A tryptophan sits among charged and polar neighbors on the strands of this target, offering a broad aromatic surface where most of the nearby side chains offer charge or hydrogen bonds. The target is a DUF177 domain-containing protein from a Tissierellia bacterium, and the binder is a nanobody of 112 residues. Both are numbered sequentially along the chains shown.

Target sequence: MKKLISALQFQNSVEFDENYLLDLGGEGEDKAHIWGRLSREGQEYVLDYEGDALLSSTCDRCLEACQCSIHVDYCEQLDEETMEMGLEEIARQEFILQRPLQILCSQDCKGLCIHCGANLNKGACNCEAPVDPRLEKLLTLIKD

Starting nanobody: EVQLVESGGGLVQAGGSLRLSCVASGITVSKHILAWYRQPPGNERDWVATINGDRTYYADSVKGRFTVSRDNAKNTLYLQMNSLEPEDTATYYCWDFNDNIWGQGTLVTVSS

The predicted pose of the binder on its target:
């Protein structure tokens, strides 16, 4: 942040492109890339950036390890407290706020078979296994 | 192993156009976040464009002139550069964000 603020002594805005390893609450540090600008508008600073991060987690539908992409679009006037946090922490907090409620390996994840628990993304399940003989006998004894 | 190989650079006059290619192996380009960077002579590497799924993003200096795209059948990333200016002179690199892998670069020189 200080380097960007110093550059604003010579121009009205400064562009940046930064790569970070961030703790986004997943299974370790996650890669993030942000790009944007810091501008001075009178006595105020405006931070305007977008970014992508790859969150390492577990798919909520198929339970396989996966990476989830998070995109952020941030444009705010900065106060002194936020400026003191620095660009990396501002980005970390915004990526955390934009975490999806459901982490999926893909939007078309097929999940697990409700009968046998097989991962349907890896092929069809074999749910045609024979019924437990004790259950078959019970079913024949049950009247409507 | 992941490999990225750029091509299509060369000498072009201001106002001209070039199309850069980045052929990938070891990854599926449609499933990765990919980017173009450029390094002007004597300067640091600058971000140019990113493609993430169906979304594309551009540095302000190239917005409206450059277009990033991909061909999934050829596993290739492209950068279409139009209305080239001398300030676009640089070595252009493709970058795989997911694996942090760079290509070797292709030189673009824009003469006035």
């Amino acid at each position: 942040m200080k380097k960007l603020i110093s550059a604003l002594q010579f121009q009205n805005s400064v562009e940046f492109d930064e790569n970070y390893l961030l703790d986004l609450g997943g299974e370790g540090e996650d890669k993030a890339h942000i790009w944007g600008r810091l501008s001075r508008e009178g006595q105020e600073y405006v931070l305007d950036y977008e970014g992508d991060a790859l969150l390492s987690s577990t798919c909520d539908r198929c339970l396989e390890a996966c990476q989830c992409s998070i995109h952020v679009d941030y444009c705010e006037q900065l106060d002194e407290e936020t400026m003191e946090m620095g660009l990396e922490e501002i980005a970390r907090q915004e990526f955390i706020l934009q975490r999806p409620l459901q982490i999926l390996c893909s939007q078309d994840c097929k999940g697990l078979c409700i009968h046998c628990g097989a991962n349907l993304n890896k092929g069809a399940c074999n749910c045609e296994a024979p019924v437990d003989p004790r259950l078959e006998k019970l079913l024949t004894l049950i009247k409507d | 192993e992941v490999q990225l190989v750029e091509s299509g650079g060369g000498l072009v006059q201001a106002g001209g156009s070039l199309r850069l290619s980045c052929v990938a192996s070891g990854i599926t380009v449609s499933k990765h976040i990919l980017a173009w960077y450029r390094q002007p002579p004597g300067n640091e590497r600058d971000w140019v464009a990113t493609i993430n799924g169906d979304r594309t993003y551009y540095a302000d200096s190239v917005k409206g002139r450059f277009t990033v795209s991909r061909d999934n059948a050829k596993n290739t990333l492209y950068l279409q550069m139009n209305s080239l200016e001398p300030e676009d002179t640089a070595t252009y690199y493709c970058w795989d964000f997911n694996d942090n892998i760079w290509g070797q670069g292709t030189l673009v020189t824009v003469s006035s």

The tryptophan is W35 of the target. Around it lay acidic E15, D17 and D52, basic K31 and R37, the histidines H33 and H71, and a small greasy patch formed by A32 and L54. In the starting nanobody, I33 in CDR1 rested on L54. In CDR2, N52 hydrogen-bonded to D52 and S69, while Y57 reached W35, E50 and H71. In CDR3, F97 covered K31, A32, H33 and L54, and the backbone of N98 hydrogen-bonded to K31. From the framework, W47 lay against D17, H33 and W35, and D60 formed a salt bridge with R37 despite sitting near the like-charged E15. Every structure and every binding effect described here was computed; none was measured in a laboratory.

The first mutant was Y57F. In the starting design, the first reference, Y57 lay against the target's W35, E50 and H71 and also hydrogen-bonded to H71. The replacement kept the aromatic ring and removed only the hydroxyl. Predicted binding was reduced, and the model gave no trustworthy placement for F57. Loss of the hydroxyl's polar contact with H71 is a likely reason. The reference stayed as it was.

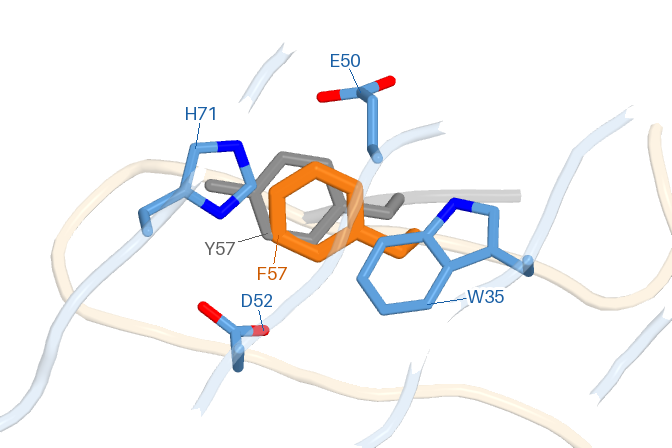
Y57F near target residues W35, E50, D52 and H71, with the old side chain gray, the new one orange and the target blue. Dashes in these pictures mark polar contacts in a single prediction; only those that persist from model to model count as bonds in the text.

Next came R55K, also in CDR2. R55 made only a marginal contact with the target's H71, and lysine preserved its positive charge. Predicted binding was nonetheless reduced, and the position of K55 could not be modelled reliably. So slight a starting contact does not explain the result. R55 was kept.

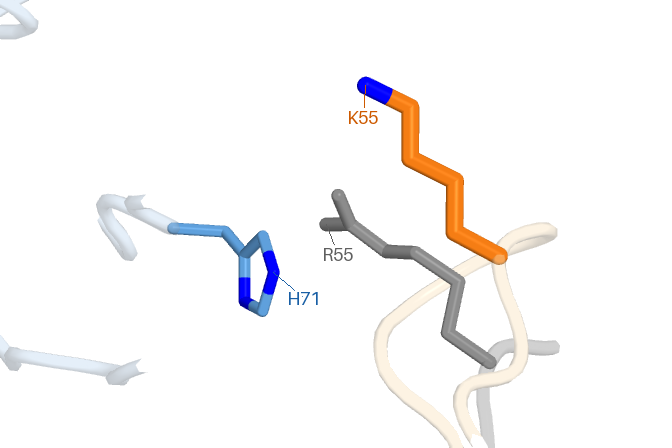
R55K beside target residue H71.

The third mutant, Y57L, returned to the tyrosine that touched W35, E50 and H71. Leucine is greasy but has neither an aromatic ring nor a hydroxyl. The outcome was again reduced predicted binding, with no dependable contacts for L57. Leucine could not replace the hydrogen bond to H71, which probably contributed. The reference still carried Y57.

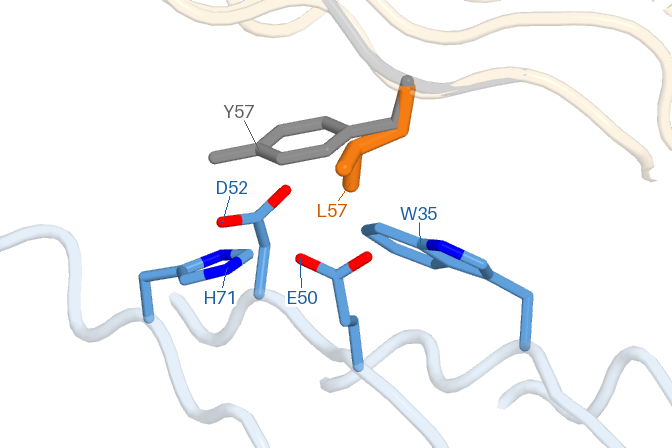
Y57L laid onto the earlier design's pose, near target residues W35, E50, D52 and H71.

Y57W tested a larger aromatic side chain at the same place, against the same W35, E50 and H71. Predicted binding was reduced here too, and the model did not settle on a reliable arrangement for W57. The extra bulk may have been hard to accommodate. The starting design remained the reference.

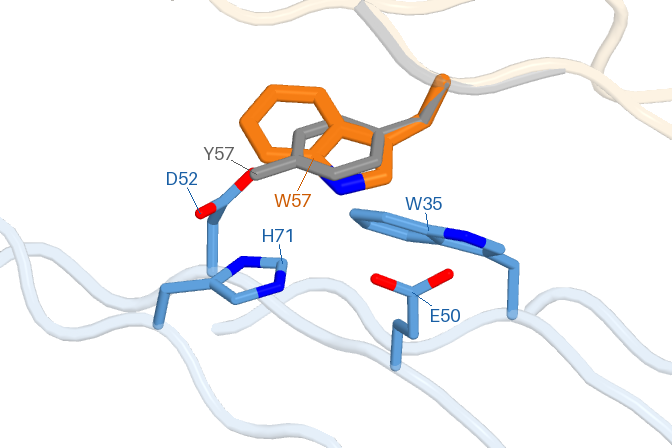
Y57W laid onto the earlier design's pose, near target residues W35, E50, D52 and H71.

Attention then moved to CDR3 with F97M. F97 covered the target's K31, A32, H33 and L54; methionine is also hydrophobic, but slimmer, flexible and not aromatic. Predicted binding was greatly improved. M97 still lay against K31, A32 and L54, and its backbone now hydrogen-bonded to K31, although W47 lost its backbone hydrogen bond to D17. The slimmer side chain may have let the loop settle closer to the strand. F97M was carried forward, making the M97 design the new reference.

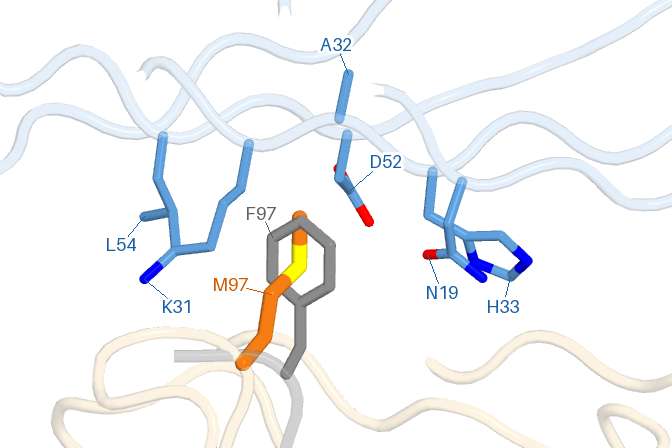
F97M near target residues N19, K31, A32, H33, D52 and L54.

The D99P mutant changed a neighboring CDR3 residue. D99 came only lightly into contact with the target's K31, and proline replaced its negative charge with a neutral, rigid residue. Predicted binding was greatly reduced, with no reliable placement for P99. Losing a negative charge near a lysine is a plausible cost, but so light a contact does not account for the size of the drop. D99 stayed in the reference.

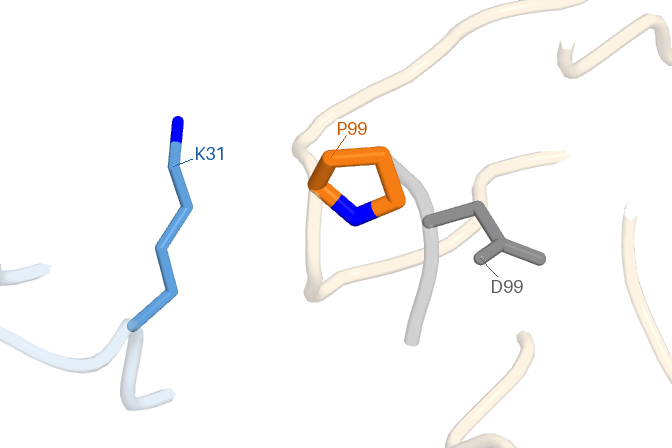
D99P beside target residue K31.

Y57D put a short acidic side chain where tyrosine had been. In the M97 reference, Y57 still lay against W35, E50 and H71, though its hydrogen bond to H71 was no longer present. Predicted binding was greatly reduced, and no contacts could be assigned to D57 with confidence. A likely reason is repulsion between the new negative charge and the target's E50. The reference kept Y57.

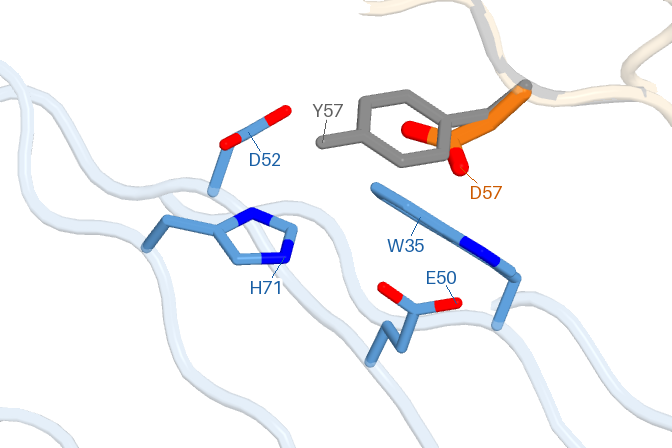
Y57D laid onto the earlier design's pose, near target residues W35, E50, D52 and H71.

In CDR1, I33H exchanged a greasy side chain for a polar, aromatic one. I33 now rested on the target's D52 and L54, so the replacement faced both an acid and a hydrophobic residue. Predicted binding was greatly reduced, and H33 of the binder had no dependable position. Histidine probably made a poorer partner for L54, and any attraction to D52 did not make up for it. I33 was retained.

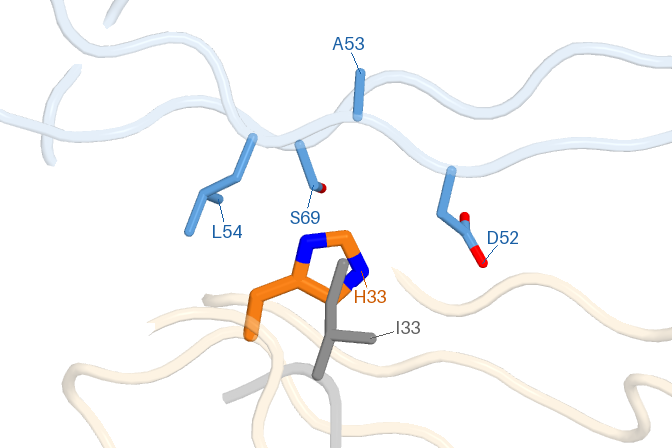
I33H near target residues D52, A53, L54 and S69.

N98L altered the residue beside M97. The N98 backbone hydrogen-bonded to the target's K31, while its side chain lay against L54 and hydrogen-bonded to Q67. Leucine could still offer a greasy surface to L54. Predicted binding was greatly reduced, however, with no trustworthy arrangement for L98. The leucine side chain cannot form the hydrogen bond to Q67, which is a likely part of the loss. N98 remained in the reference.

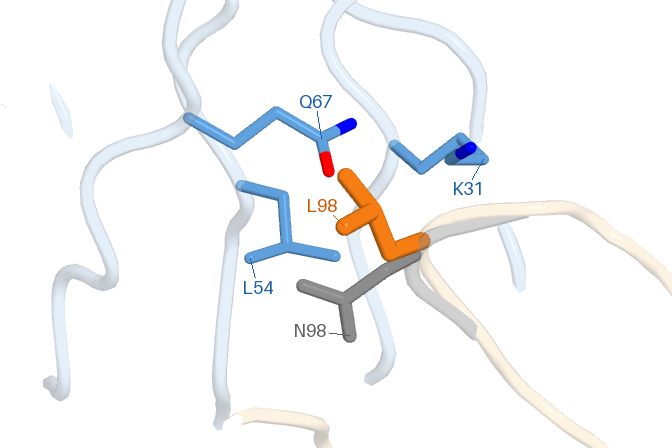
N98L laid onto the earlier design's pose, near target residues K31, L54 and Q67.

M97W brought a large aromatic ring to the position where methionine touched K31, A32 and L54 and used its backbone to hydrogen-bond to K31. Predicted binding was greatly reduced, and W97 could not be placed reliably. Tryptophan's size may have been too much for this part of the interface. M97 was kept.

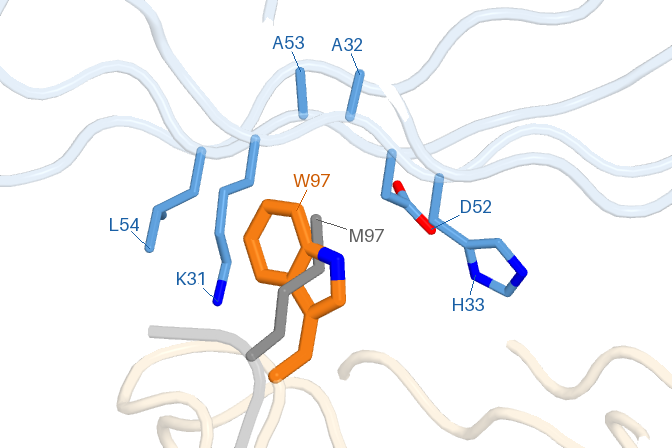
M97W near target residues K31, A32, H33, D52, A53 and L54.

Y57L was then tried again, this time in the M97 reference, where Y57 touched W35, E50 and H71 without the earlier hydrogen bond. Predicted binding was greatly reduced, and L57 had no confident contacts. Leucine's lack of an aromatic surface to set against W35 may have mattered. The reference was unchanged.

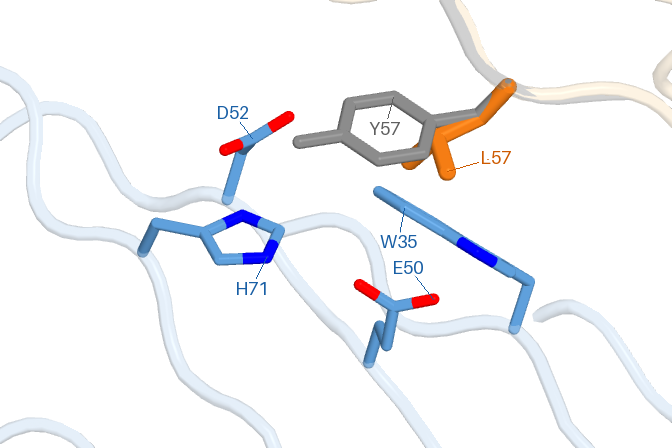
Y57L in the M97 design, laid onto the earlier design's pose, near target residues W35, E50, D52 and H71.

Y57G took the side chain away altogether, giving up most of what Y57 had offered to W35, E50 and H71. Predicted binding was improved. G57 retained only a slight contact with W35, but R55 now lay against H71 and N52 against D52, even as N52 lost its hydrogen bond to S69. Removing the bulky tyrosine probably made room for these neighbors. Y57G was carried forward, so the reference now held both M97 and G57.

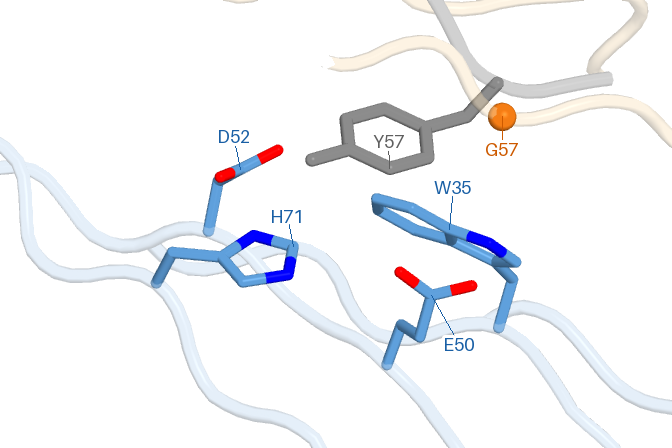
Y57G near target residues W35, E50, D52 and H71.

N52F replaced a small polar side chain with a large aromatic one. N52 both hydrogen-bonded to the target's D52 and lay against it. Predicted binding was greatly reduced, with no reliable pose for F52. Phenylalanine's side chain has no polar group to hydrogen-bond with the acid, a likely reason for the drop. N52 was retained.

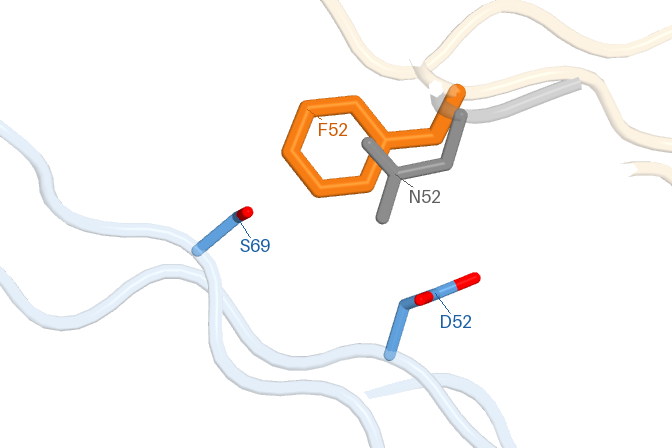
N52F laid onto the earlier design's pose, near target residues D52 and S69.

M97I kept the side chain hydrophobic but made it branched and more compact. M97 had touched K31, A32 and L54, with a backbone hydrogen bond to K31. Predicted binding was greatly reduced. The modelled binder moved to a different pose, in which the I97 backbone hydrogen-bonded to S69 instead. Isoleucine's different shape may have filled the greasy patch less well. The reference kept M97.

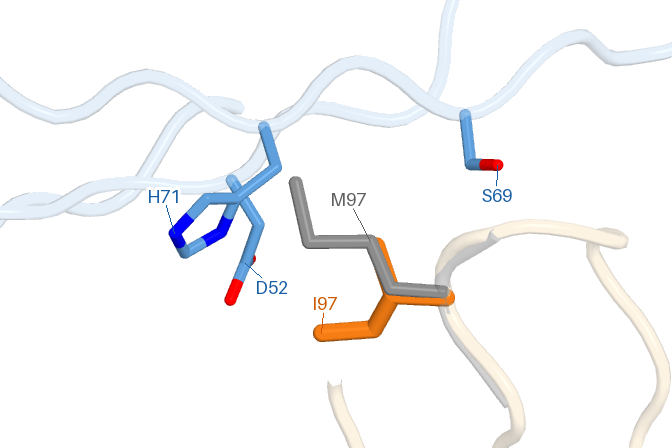
M97I near target residues D52, S69 and H71, with the old binder laid onto the new pose.

N52W offered another large aromatic side chain in place of the asparagine that hydrogen-bonded to D52. Predicted binding was greatly reduced, and W52 had no dependable placement. Bulk at a position served by a small polar residue is the probable problem. N52 stayed.

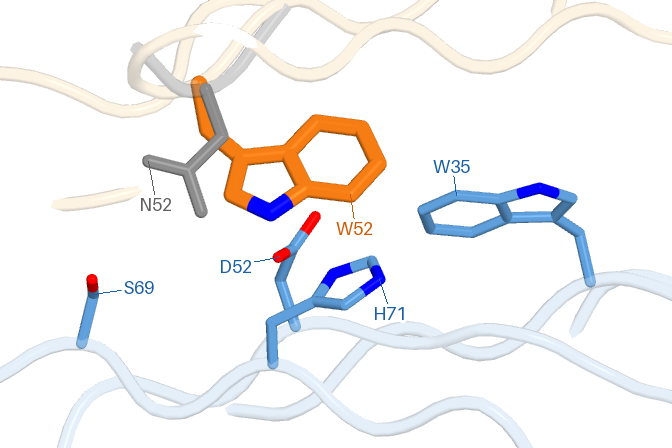
N52W laid onto the earlier design's pose, near target residues W35, D52, S69 and H71.

The overall best was therefore the reference carrying F97M and Y57G, with predicted binding greatly improved over the starting nanobody.

Final nanobody: EVQLVESGGGLVQAGGSLRLSCVASGITVSKHILAWYRQPPGNERDWVATINGDRTGYADSVKGRFTVSRDNAKNTLYLQMNSLEPEDTATYYCWDMNDNIWGQGTLVTVSS

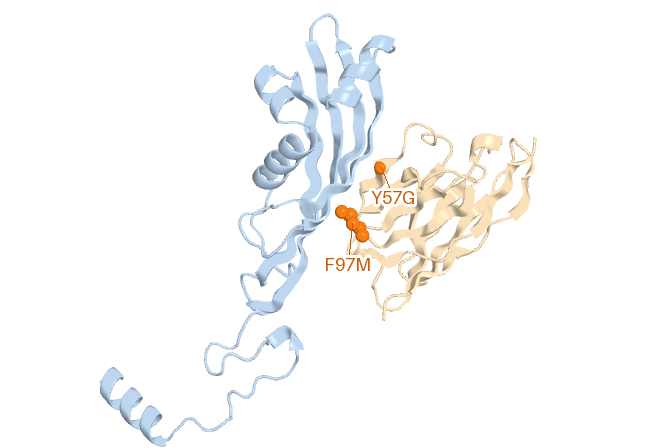
The whole final complex, with the target pale blue, the binder pale orange and the side chains changed from the start, at positions 57 and 97, shown as orange spheres.

Taken together, the predictions favored a binder that met this target with a few well-fitted hydrophobic contacts surrounded by polar ones. At position 97, they favored a slim, flexible hydrophobic side chain against K31, A32 and L54; phenylalanine was weaker, and tryptophan and isoleucine weaker still, so greasiness alone was not enough. Position 33 favored isoleucine over histidine beside L54. Positions 52 and 98 favored asparagine: small and polar near D52 in the first case, and able to hydrogen-bond to K31 through its backbone in the second. Large aromatics at 52 and leucine at 98 were best avoided.

Position 57 was less simple. Tyrosine was favored over phenylalanine, leucine, tryptophan and aspartate, yet glycine surpassed it once M97 was present; glycine was never tried alongside F97. Arginine at 55 and aspartate at 99 were also favored over the single alternative tried at each, for reasons the contacts left unclear. In the framework, W47 against W35 and D60 paired with R37 were part of the final modelled interface, but neither was varied, so their importance remained untested.